# Reading an antibody interface with the Pca operon regulatory protein

The starting design is an antibody Fv modelled against the Pca operon regulatory protein from Burkholderiales, or possibly one domain of it. All structures and binding effects described here are computed, and none is measured.

Target: MHEGVRAPLYASSSGKLVLAFLDAKELEEYLARVELRPIARRSVRSVGELHRQVLSVRAEGVAYSQDEFTNGVVGFSAPVFNVHLKMIACLGLAVPTSIFEPKKLALTKLLKATAQAVTGRISSSTRVP

Starting design: VH: QVQLVQSGAEVKKPGSSVKVSCKASGYTTIYDVISWVRQAPGQGLEYLGYIFPAFDIINYNEKFKGRVTITADKSTSTAYMELSSLRSEDTAVYYCARHDVLQYGTFTFDVWGQGTMVTVSS VL: DVVMTQSPLSLPVTLGQPASISCRSSQSLVDSDGDTYLNWFQQRPGQSPRRLIYKASNRSSGVPDRFSGSGSGTDFTLKISRVEAEDVGVYYCMQNFQNSYTFGQGTKLEIK

Folding the sequences together gives this model.
Amino acid sequence: MHEGVRAPLYASSSGKLVLAFLDAKELEEYLARVELRPIARRSVRSVGELHRQVLSVRAEGVAYSQDEFTNGVVGFSAPVFNVHLKMIACLGLAVPTSIFEPKKLALTKLLKATAQAVTGRISSSTRVP
Amino acid sequence: QVQLVQSGAEVKKPGSSVKVSCKASGYTTIYDVISWVRQAPGQGLEYLGYIFPAFDIINYNEKFKGRVTITADKSTSTAYMELSSLRSEDTAVYYCARHDVLQYGTFTFDVWGQGTMVTVSS
Amino acid sequence: DVVMTQSPLSLPVTLGQPASISCRSSQSLVDSDGDTYLNWFQQRPGQSPRRLIYKASNRSSGVPDRFSGSGSGTDFTLKISRVEAEDVGVYYCMQNFQNSYTFGQGTKLEIK
């Protein structure tokens, strides 16, 4: 049973990670069909803006949801990969916006380092030359 | 579109080393994986290893244990493959290829470099 | 290592006729989620390889629809519905299920 209504992919940090790691055809199909409904104060309102945010996830290595699903809350997520290089998880945190803003760099760095460590542990079964 | 451009052909003596570069241009991501594959004249394709720079993960084909070193420079979007203790049987075209990582699987080698001929002769 | 075995190794075909290439792996290439780690590549004379098929049956962007892939588990097939002159080259299957990726021996397609 779901914990109430699931966040649409365009409004949560983990949802944006999912979108960022779709192949180009799948992403194009999603963008063509999505209905962008404002859920919170800063919810994305255009397909073009969503697409730019999704592309920036791959450039930055992290996705954010800043007052986009829940007002006053920032979610941020980083990907975890298995030995097949398949994305198998989103490692994420949610914090109050007031806590996030002055600590953005430190919190983001910690999340990414933790996601890197988790992926590294999963991949430690990989052969070494 | 992503393109992979490799360094030029090299002629090497047995016992020396060669370092081949592979520069990615166009739309790139920090999650790009770069693999190396070689092809001896008239023969099939042989995997050497990959690097996943976002996580500092390197995977090597066990056959080349101790002879191959794969590195990357994230600031220039360039991967390198160094093969040491060269022998005549290492004469081959060396390719780099990109590996896109996705939620539901991987698209191995969707983009290939042009190849770098390495000739090992005395 | 996973051994990839192709047949035939040489495939002469008349223009406009179908062609079929078999690839067999020494172990299953399917993960617990049901994803299959089998790819097909084409190498035209004097060129770099080009990916045709990923995940056993998915055609890469820009690949003509006369190419199709099928199979699951350990037995895979690449089909060309109508061979054209530009299809001359060597075709390779490759597994990326185990981290030491391996290729089949190659199948050389020639026009009779």

Binder residues are marked HC (heavy chain) or LC (light chain), and unmarked residues belong to the target. Numbering runs sequentially along each chain.

The heavy chain covers a largely hydrophobic surface. HC Tyr31 lies against the target's Phe21, Gly61, Pro79 and Phe81, while residues from all three heavy-chain CDRs gather around Leu85. CDR-H3 makes backbone hydrogen bonds to Phe21 and Met87, and HC Asp100 pairs with Arg58. The light chain meets His84 and sets a cluster of aspartates against Lys86. This design is the first reference, and the reference changes only when a substitution improves on it.

## Round 1: HC Thr106Ser

HC Thr106Ser, in CDR-H3, is predicted to be neutral. The threonine has no persistent target contact and the serine only grazes His84 and Leu85, so the methyl group seems to matter little.

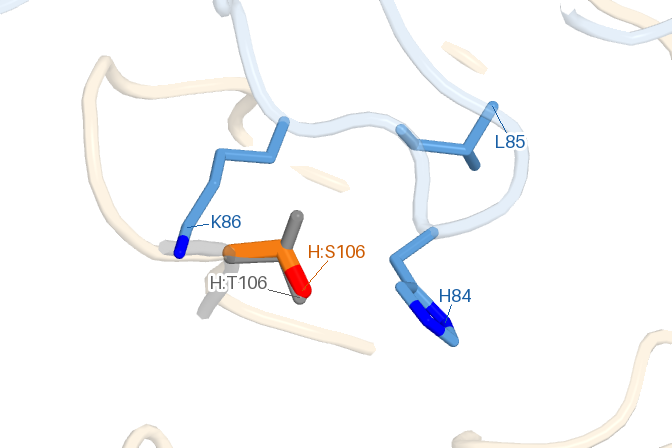
HC Thr106Ser, with the old side chain in gray, the new one in orange and target His84, Leu85 and Lys86 in blue. Dashes in these pictures mark polar contacts in a single prediction; the discussion ignores those that don't recur across predictions.

## Round 2: LC Tyr37Leu

LC Tyr37Leu, in CDR-L1, is inferior by the score. Both side chains rest against His84, so the contact itself survives. A flat ring with a hydroxyl may suit histidine better than a branched aliphatic group does.

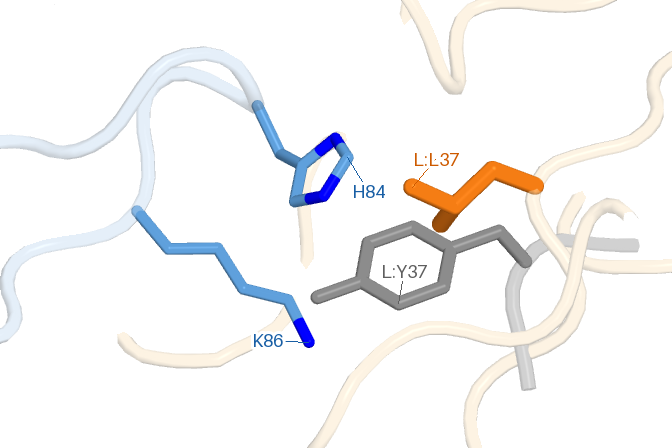
LC Tyr37Leu beside target His84 and Lys86.

## Round 3: HC Gln103Trp

The CDR-H3 substitution HC Gln103Trp is predicted to be beneficial and becomes the reference. Glutamine leans on Val18 and makes a backbone hydrogen bond to Phe21. Tryptophan keeps both interactions and spreads across Phe21, Leu22, Met87, Ile88 and Ala89. Covering this nonpolar patch probably outweighs losses elsewhere, including the hydrogen bond from HC Tyr31 to the Gly61 backbone.

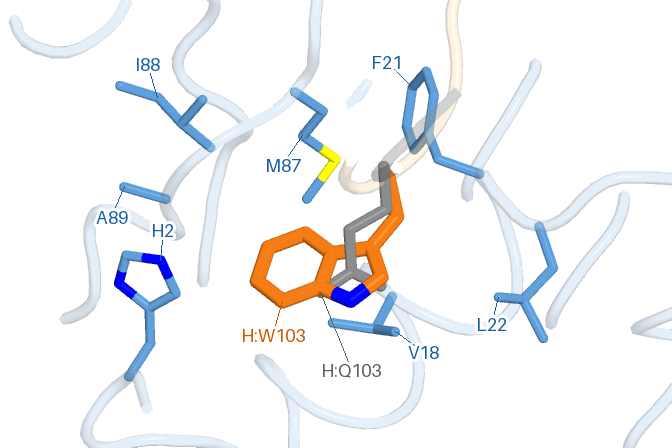
HC Gln103Trp among target Val18, Phe21, Leu22, Met87, Ile88 and Ala89.

## Round 4: HC Trp103Asp

At the same position, HC Trp103Asp is predicted to be deleterious. The tryptophan's hydrophobic contacts and backbone bond disappear, and the carboxylate ends up near Glu26, where repulsion is likely. The pose also shifts, and HC Asp100 loses its salt bridge to Arg58.

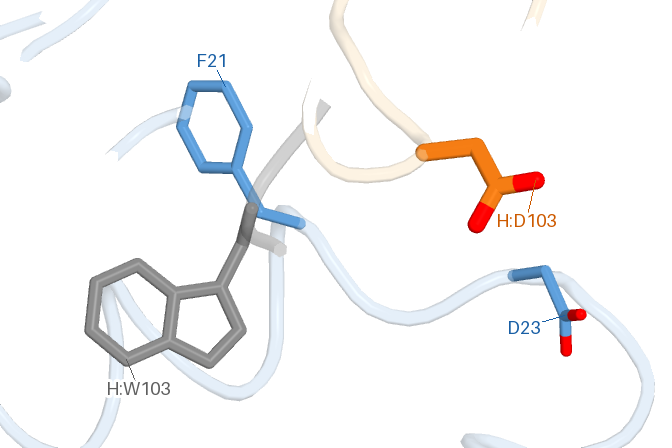
HC Trp103Asp near target Phe21 and Asp23, with the old binder laid onto the new pose.

## Round 5: HC Trp103Tyr

By the score, HC Trp103Tyr is inferior. Tyrosine retains the backbone bond and contacts Val18, Phe21 and Met87, but gives up Leu22, Ile88 and Ala89. The patch appears to need the breadth of an indole, and tryptophan stays.

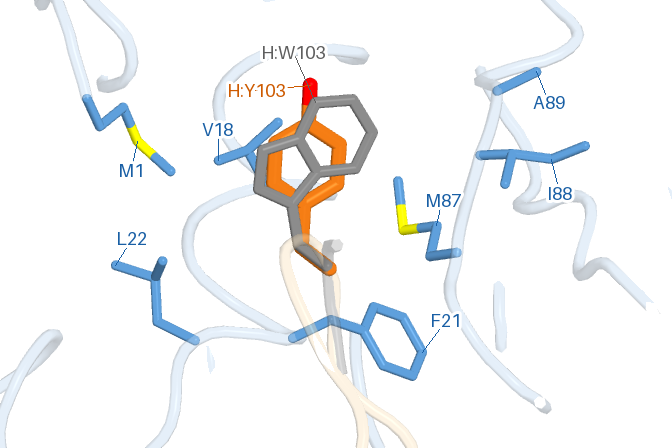
HC Trp103Tyr with target Val18, Phe21, Leu22, Met87, Ile88 and Ala89.

## Round 6: HC Ile58Ser

The prediction for HC Ile58Ser, in CDR-H2, is neutral. Neither residue engages the target consistently, which may be why such different chemistry is tolerated. CDR-H1 picks up hydrogen bonds to the Arg58 and Gly61 backbones without any net advantage.

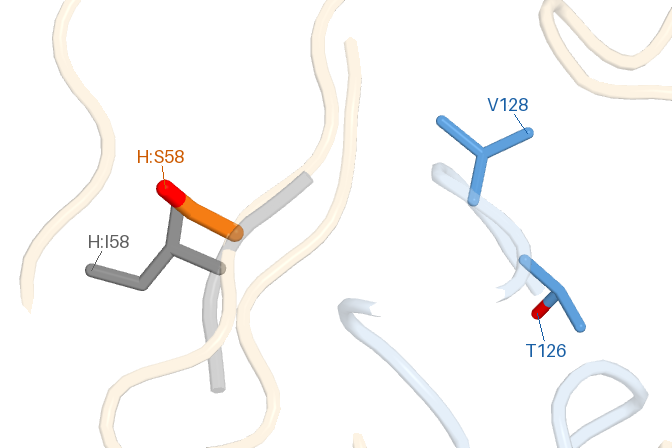
HC Ile58Ser with target Thr126 and Val128.

## Round 7: HC Phe52Tyr

Adding a hydroxyl in CDR-H2 through HC Phe52Tyr is predicted to be deleterious. Phenylalanine spans Phe81 and Leu85, whereas tyrosine holds only Leu85, and the backbone hydrogen bond from HC Phe55 to Gln116 is lost. The polar tip probably fits poorly against these nonpolar strand residues.

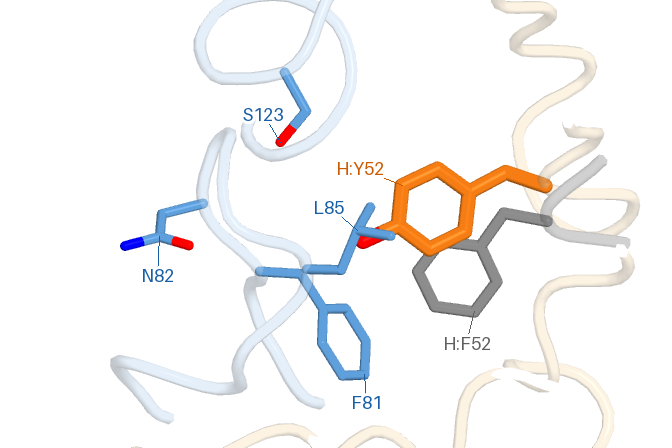
HC Phe52Tyr beside target Phe81, Asn82, Leu85 and Ser123.

## Round 8: LC Asn99Ser

LC Asn99Ser, in CDR-L3, is about level with the reference by the score. Asparagine merely brushes Val83 and Ser124, and the shorter serine lets go of both at little apparent cost.

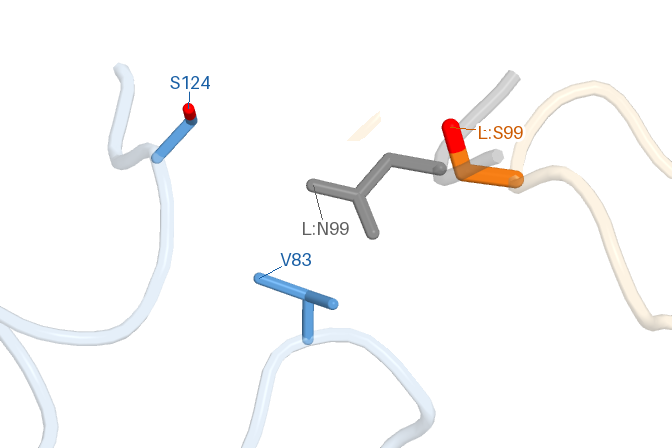
LC Asn99Ser with target Val83 and Ser124.

## Round 9: LC Asn99Thr

LC Asn99Thr is also predicted to be neutral. Threonine keeps a faint contact with Val83 alone. With these small polar residues performing alike, the position looks peripheral, and asparagine remains.

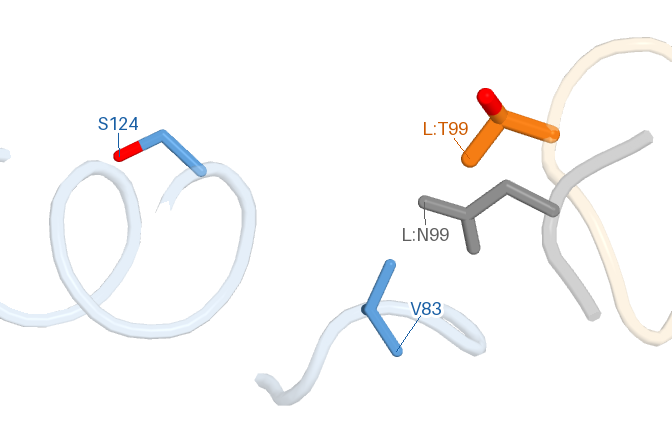
LC Asn99Thr with target Val83 and Ser124.

## Round 10: HC Ala54His

In CDR-H2, HC Ala54His is inferior by the score. Alanine and histidine each just skim Gln116, so the contacts do not explain the decline.

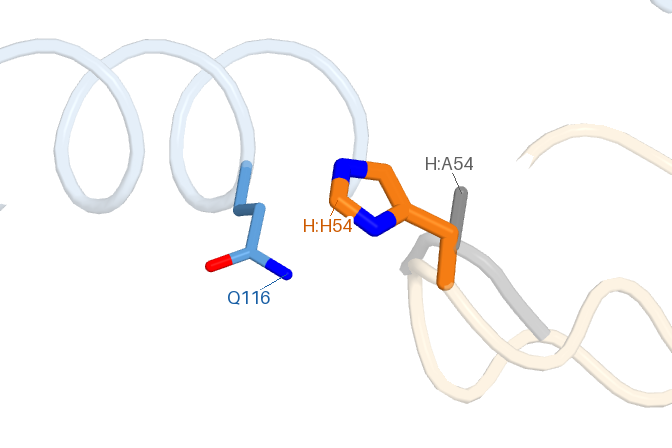
HC Ala54His next to target Gln116.

## Round 11: HC Ala54Tyr

HC Ala54Tyr comes out neutral in the prediction. Tyrosine trades the marginal contact with Gln116 for packing against Lys112, and is not kept. Since this larger ring is tolerated, bulk alone is unlikely to account for the histidine result.

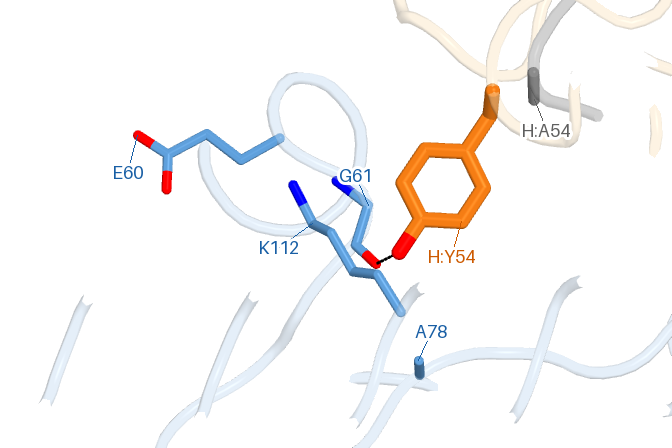
HC Ala54Tyr with target Glu60, Gly61, Ala78 and Lys112.

## Round 12: HC Tyr31Phe

HC Tyr31Phe, in CDR-H1, is superior by the score and joins HC Trp103 in the reference. Either ring contacts Phe21, Gly61, Pro79 and Phe81. The outgoing reference already lacks the tyrosine's hydrogen bond to Gly61, so the benefit may come from removing an unpaired hydroxyl from hydrophobic surroundings.

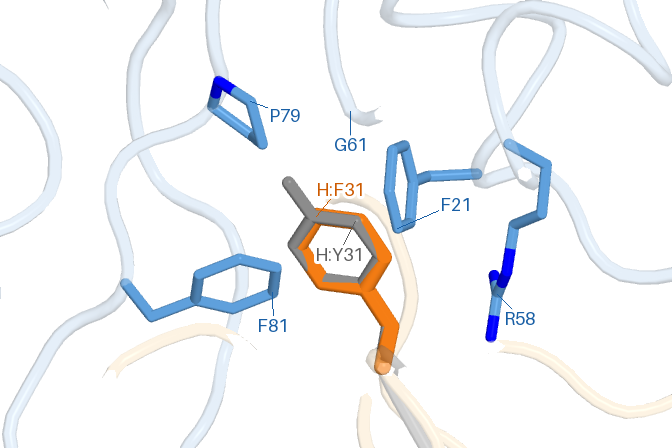
HC Tyr31Phe among target Phe21, Arg58, Gly61, Pro79 and Phe81.

## Round 13: HC Phe107Tyr

HC Phe107Tyr, in CDR-H3, is predicted to be deleterious. Locally, only a slight contact with Asp23 goes. However, HC Thr29 also parts from Arg58, and HC Phe31 from Gly61 and Pro79, suggesting that the hydroxyl indirectly disturbs the seating of CDR-H1.

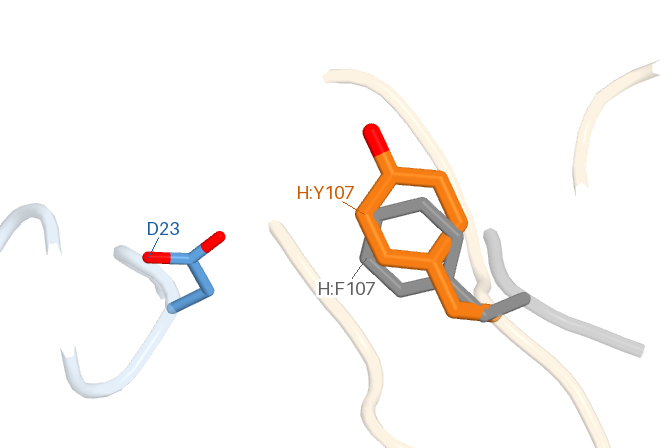
HC Phe107Tyr with target Asp23.

## Round 14: LC Tyr101Gly

By the score, the CDR-L3 substitution LC Tyr101Gly is far inferior. Tyrosine only just reaches Leu85, and glycine makes no lasting contact. Yet the pose shifts, separating HC Phe31 from Phe81 and HC Phe55 from Thr119. The ring plausibly braces the binding loops, a job that a flexible glycine would do poorly.

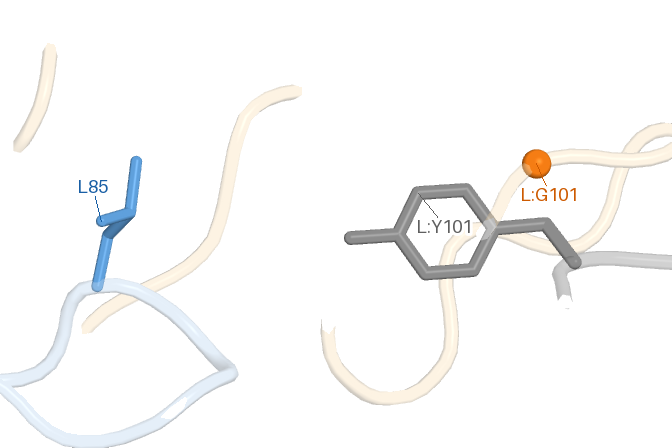
LC Tyr101Gly with target Leu85.

## Round 15: HC Leu102Val

Shortening a CDR-H3 side chain with HC Leu102Val is predicted to be neutral. Valine preserves the contacts with Phe21 and Asp23 and the backbone hydrogen bond to Met87. Either aliphatic residue seems adequate, and leucine stays.

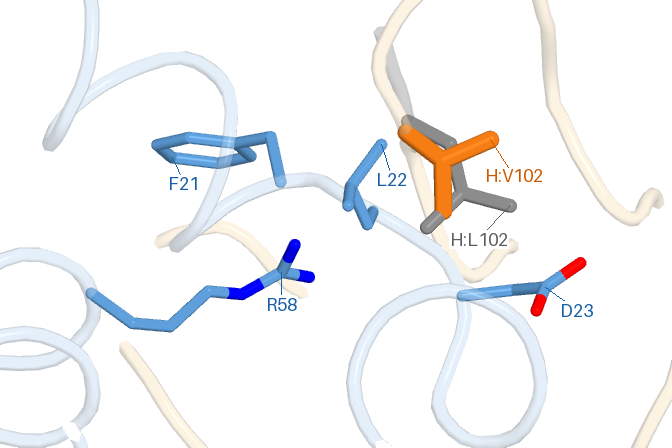
HC Leu102Val among target Phe21, Leu22, Asp23 and Arg58.

## Round 16: HC Gly105Glu

HC Gly105Glu, in CDR-H3, is superior by the score and is carried forward. Like glycine, glutamate makes only glancing contact with Leu85 and Lys86. Elsewhere, HC Asp32 gains a salt bridge to Arg58, HC Val101 regains Leu85, and LC Tyr37 settles against Lys86 as HC Tyr104 leaves it. The glutamate forms no salt bridge to the target itself, so longer-range attraction to Lys86 or a better-organized loop may be responsible.

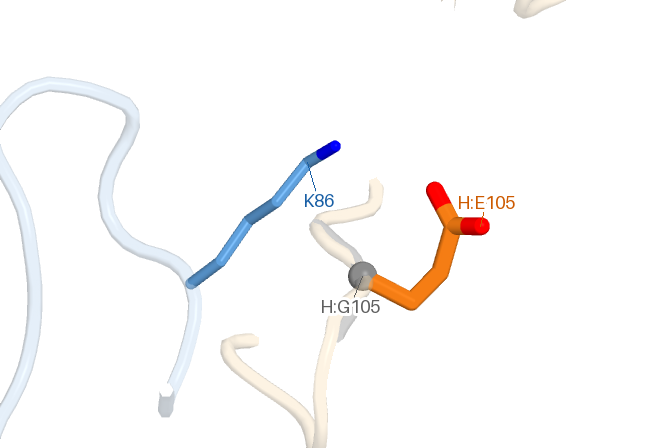
HC Gly105Glu beside target Lys86.

## The final design and what the target wants

The best design combines HC Tyr31Phe, HC Gln103Trp and HC Gly105Glu. It is far superior to the start by the score, and its interface is predicted with confidence.

Final design: VH: QVQLVQSGAEVKKPGSSVKVSCKASGYTTIFDVISWVRQAPGQGLEYLGYIFPAFDIINYNEKFKGRVTITADKSTSTAYMELSSLRSEDTAVYYCARHDVLWYETFTFDVWGQGTMVTVSS VL: DVVMTQSPLSLPVTLGQPASISCRSSQSLVDSDGDTYLNWFQQRPGQSPRRLIYKASNRSSGVPDRFSGSGSGTDFTLKISRVEAEDVGVYYCMQNFQNSYTFGQGTKLEIK

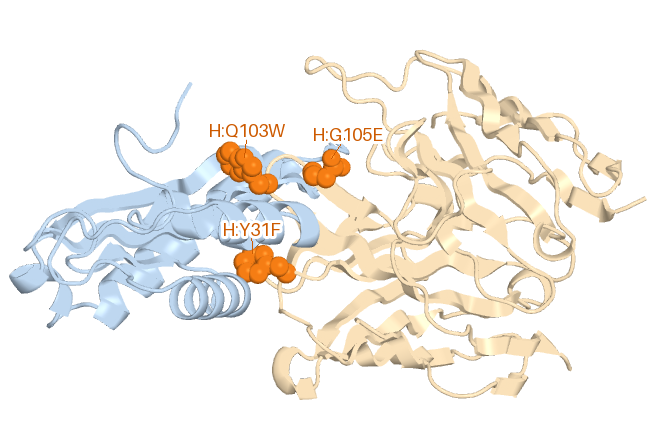
The final complex, with the target in pale blue, the binder in pale orange and side chains that differ from the start as orange spheres.

The predictions favor broad, nonpolar rings over the target's hydrophobic surface: tryptophan at HC 103 for the patch around Val18, Leu22 and Met87, and phenylalanine at HC 31 and HC 52 around Phe81. Leucine or valine serves at HC 102, where the backbone bonds to Met87. Around this core, the modelled interface pairs HC Asp32 and HC Asp100 with Arg58, and LC Asp35 with Lys86, while glutamate is preferred to glycine at HC 105.

They also favor keeping LC Tyr37 against His84, and retaining LC Tyr101 and HC Phe107, which seem to matter more than their direct contacts suggest. HC 58, HC 106 and LC 99 tolerate the small polar residues tried. The changes predicted to be best avoided are aspartate or a smaller ring at HC 103, a ring hydroxyl at HC 31, HC 52 or HC 107, histidine at HC 54 and, above all, glycine at LC 101.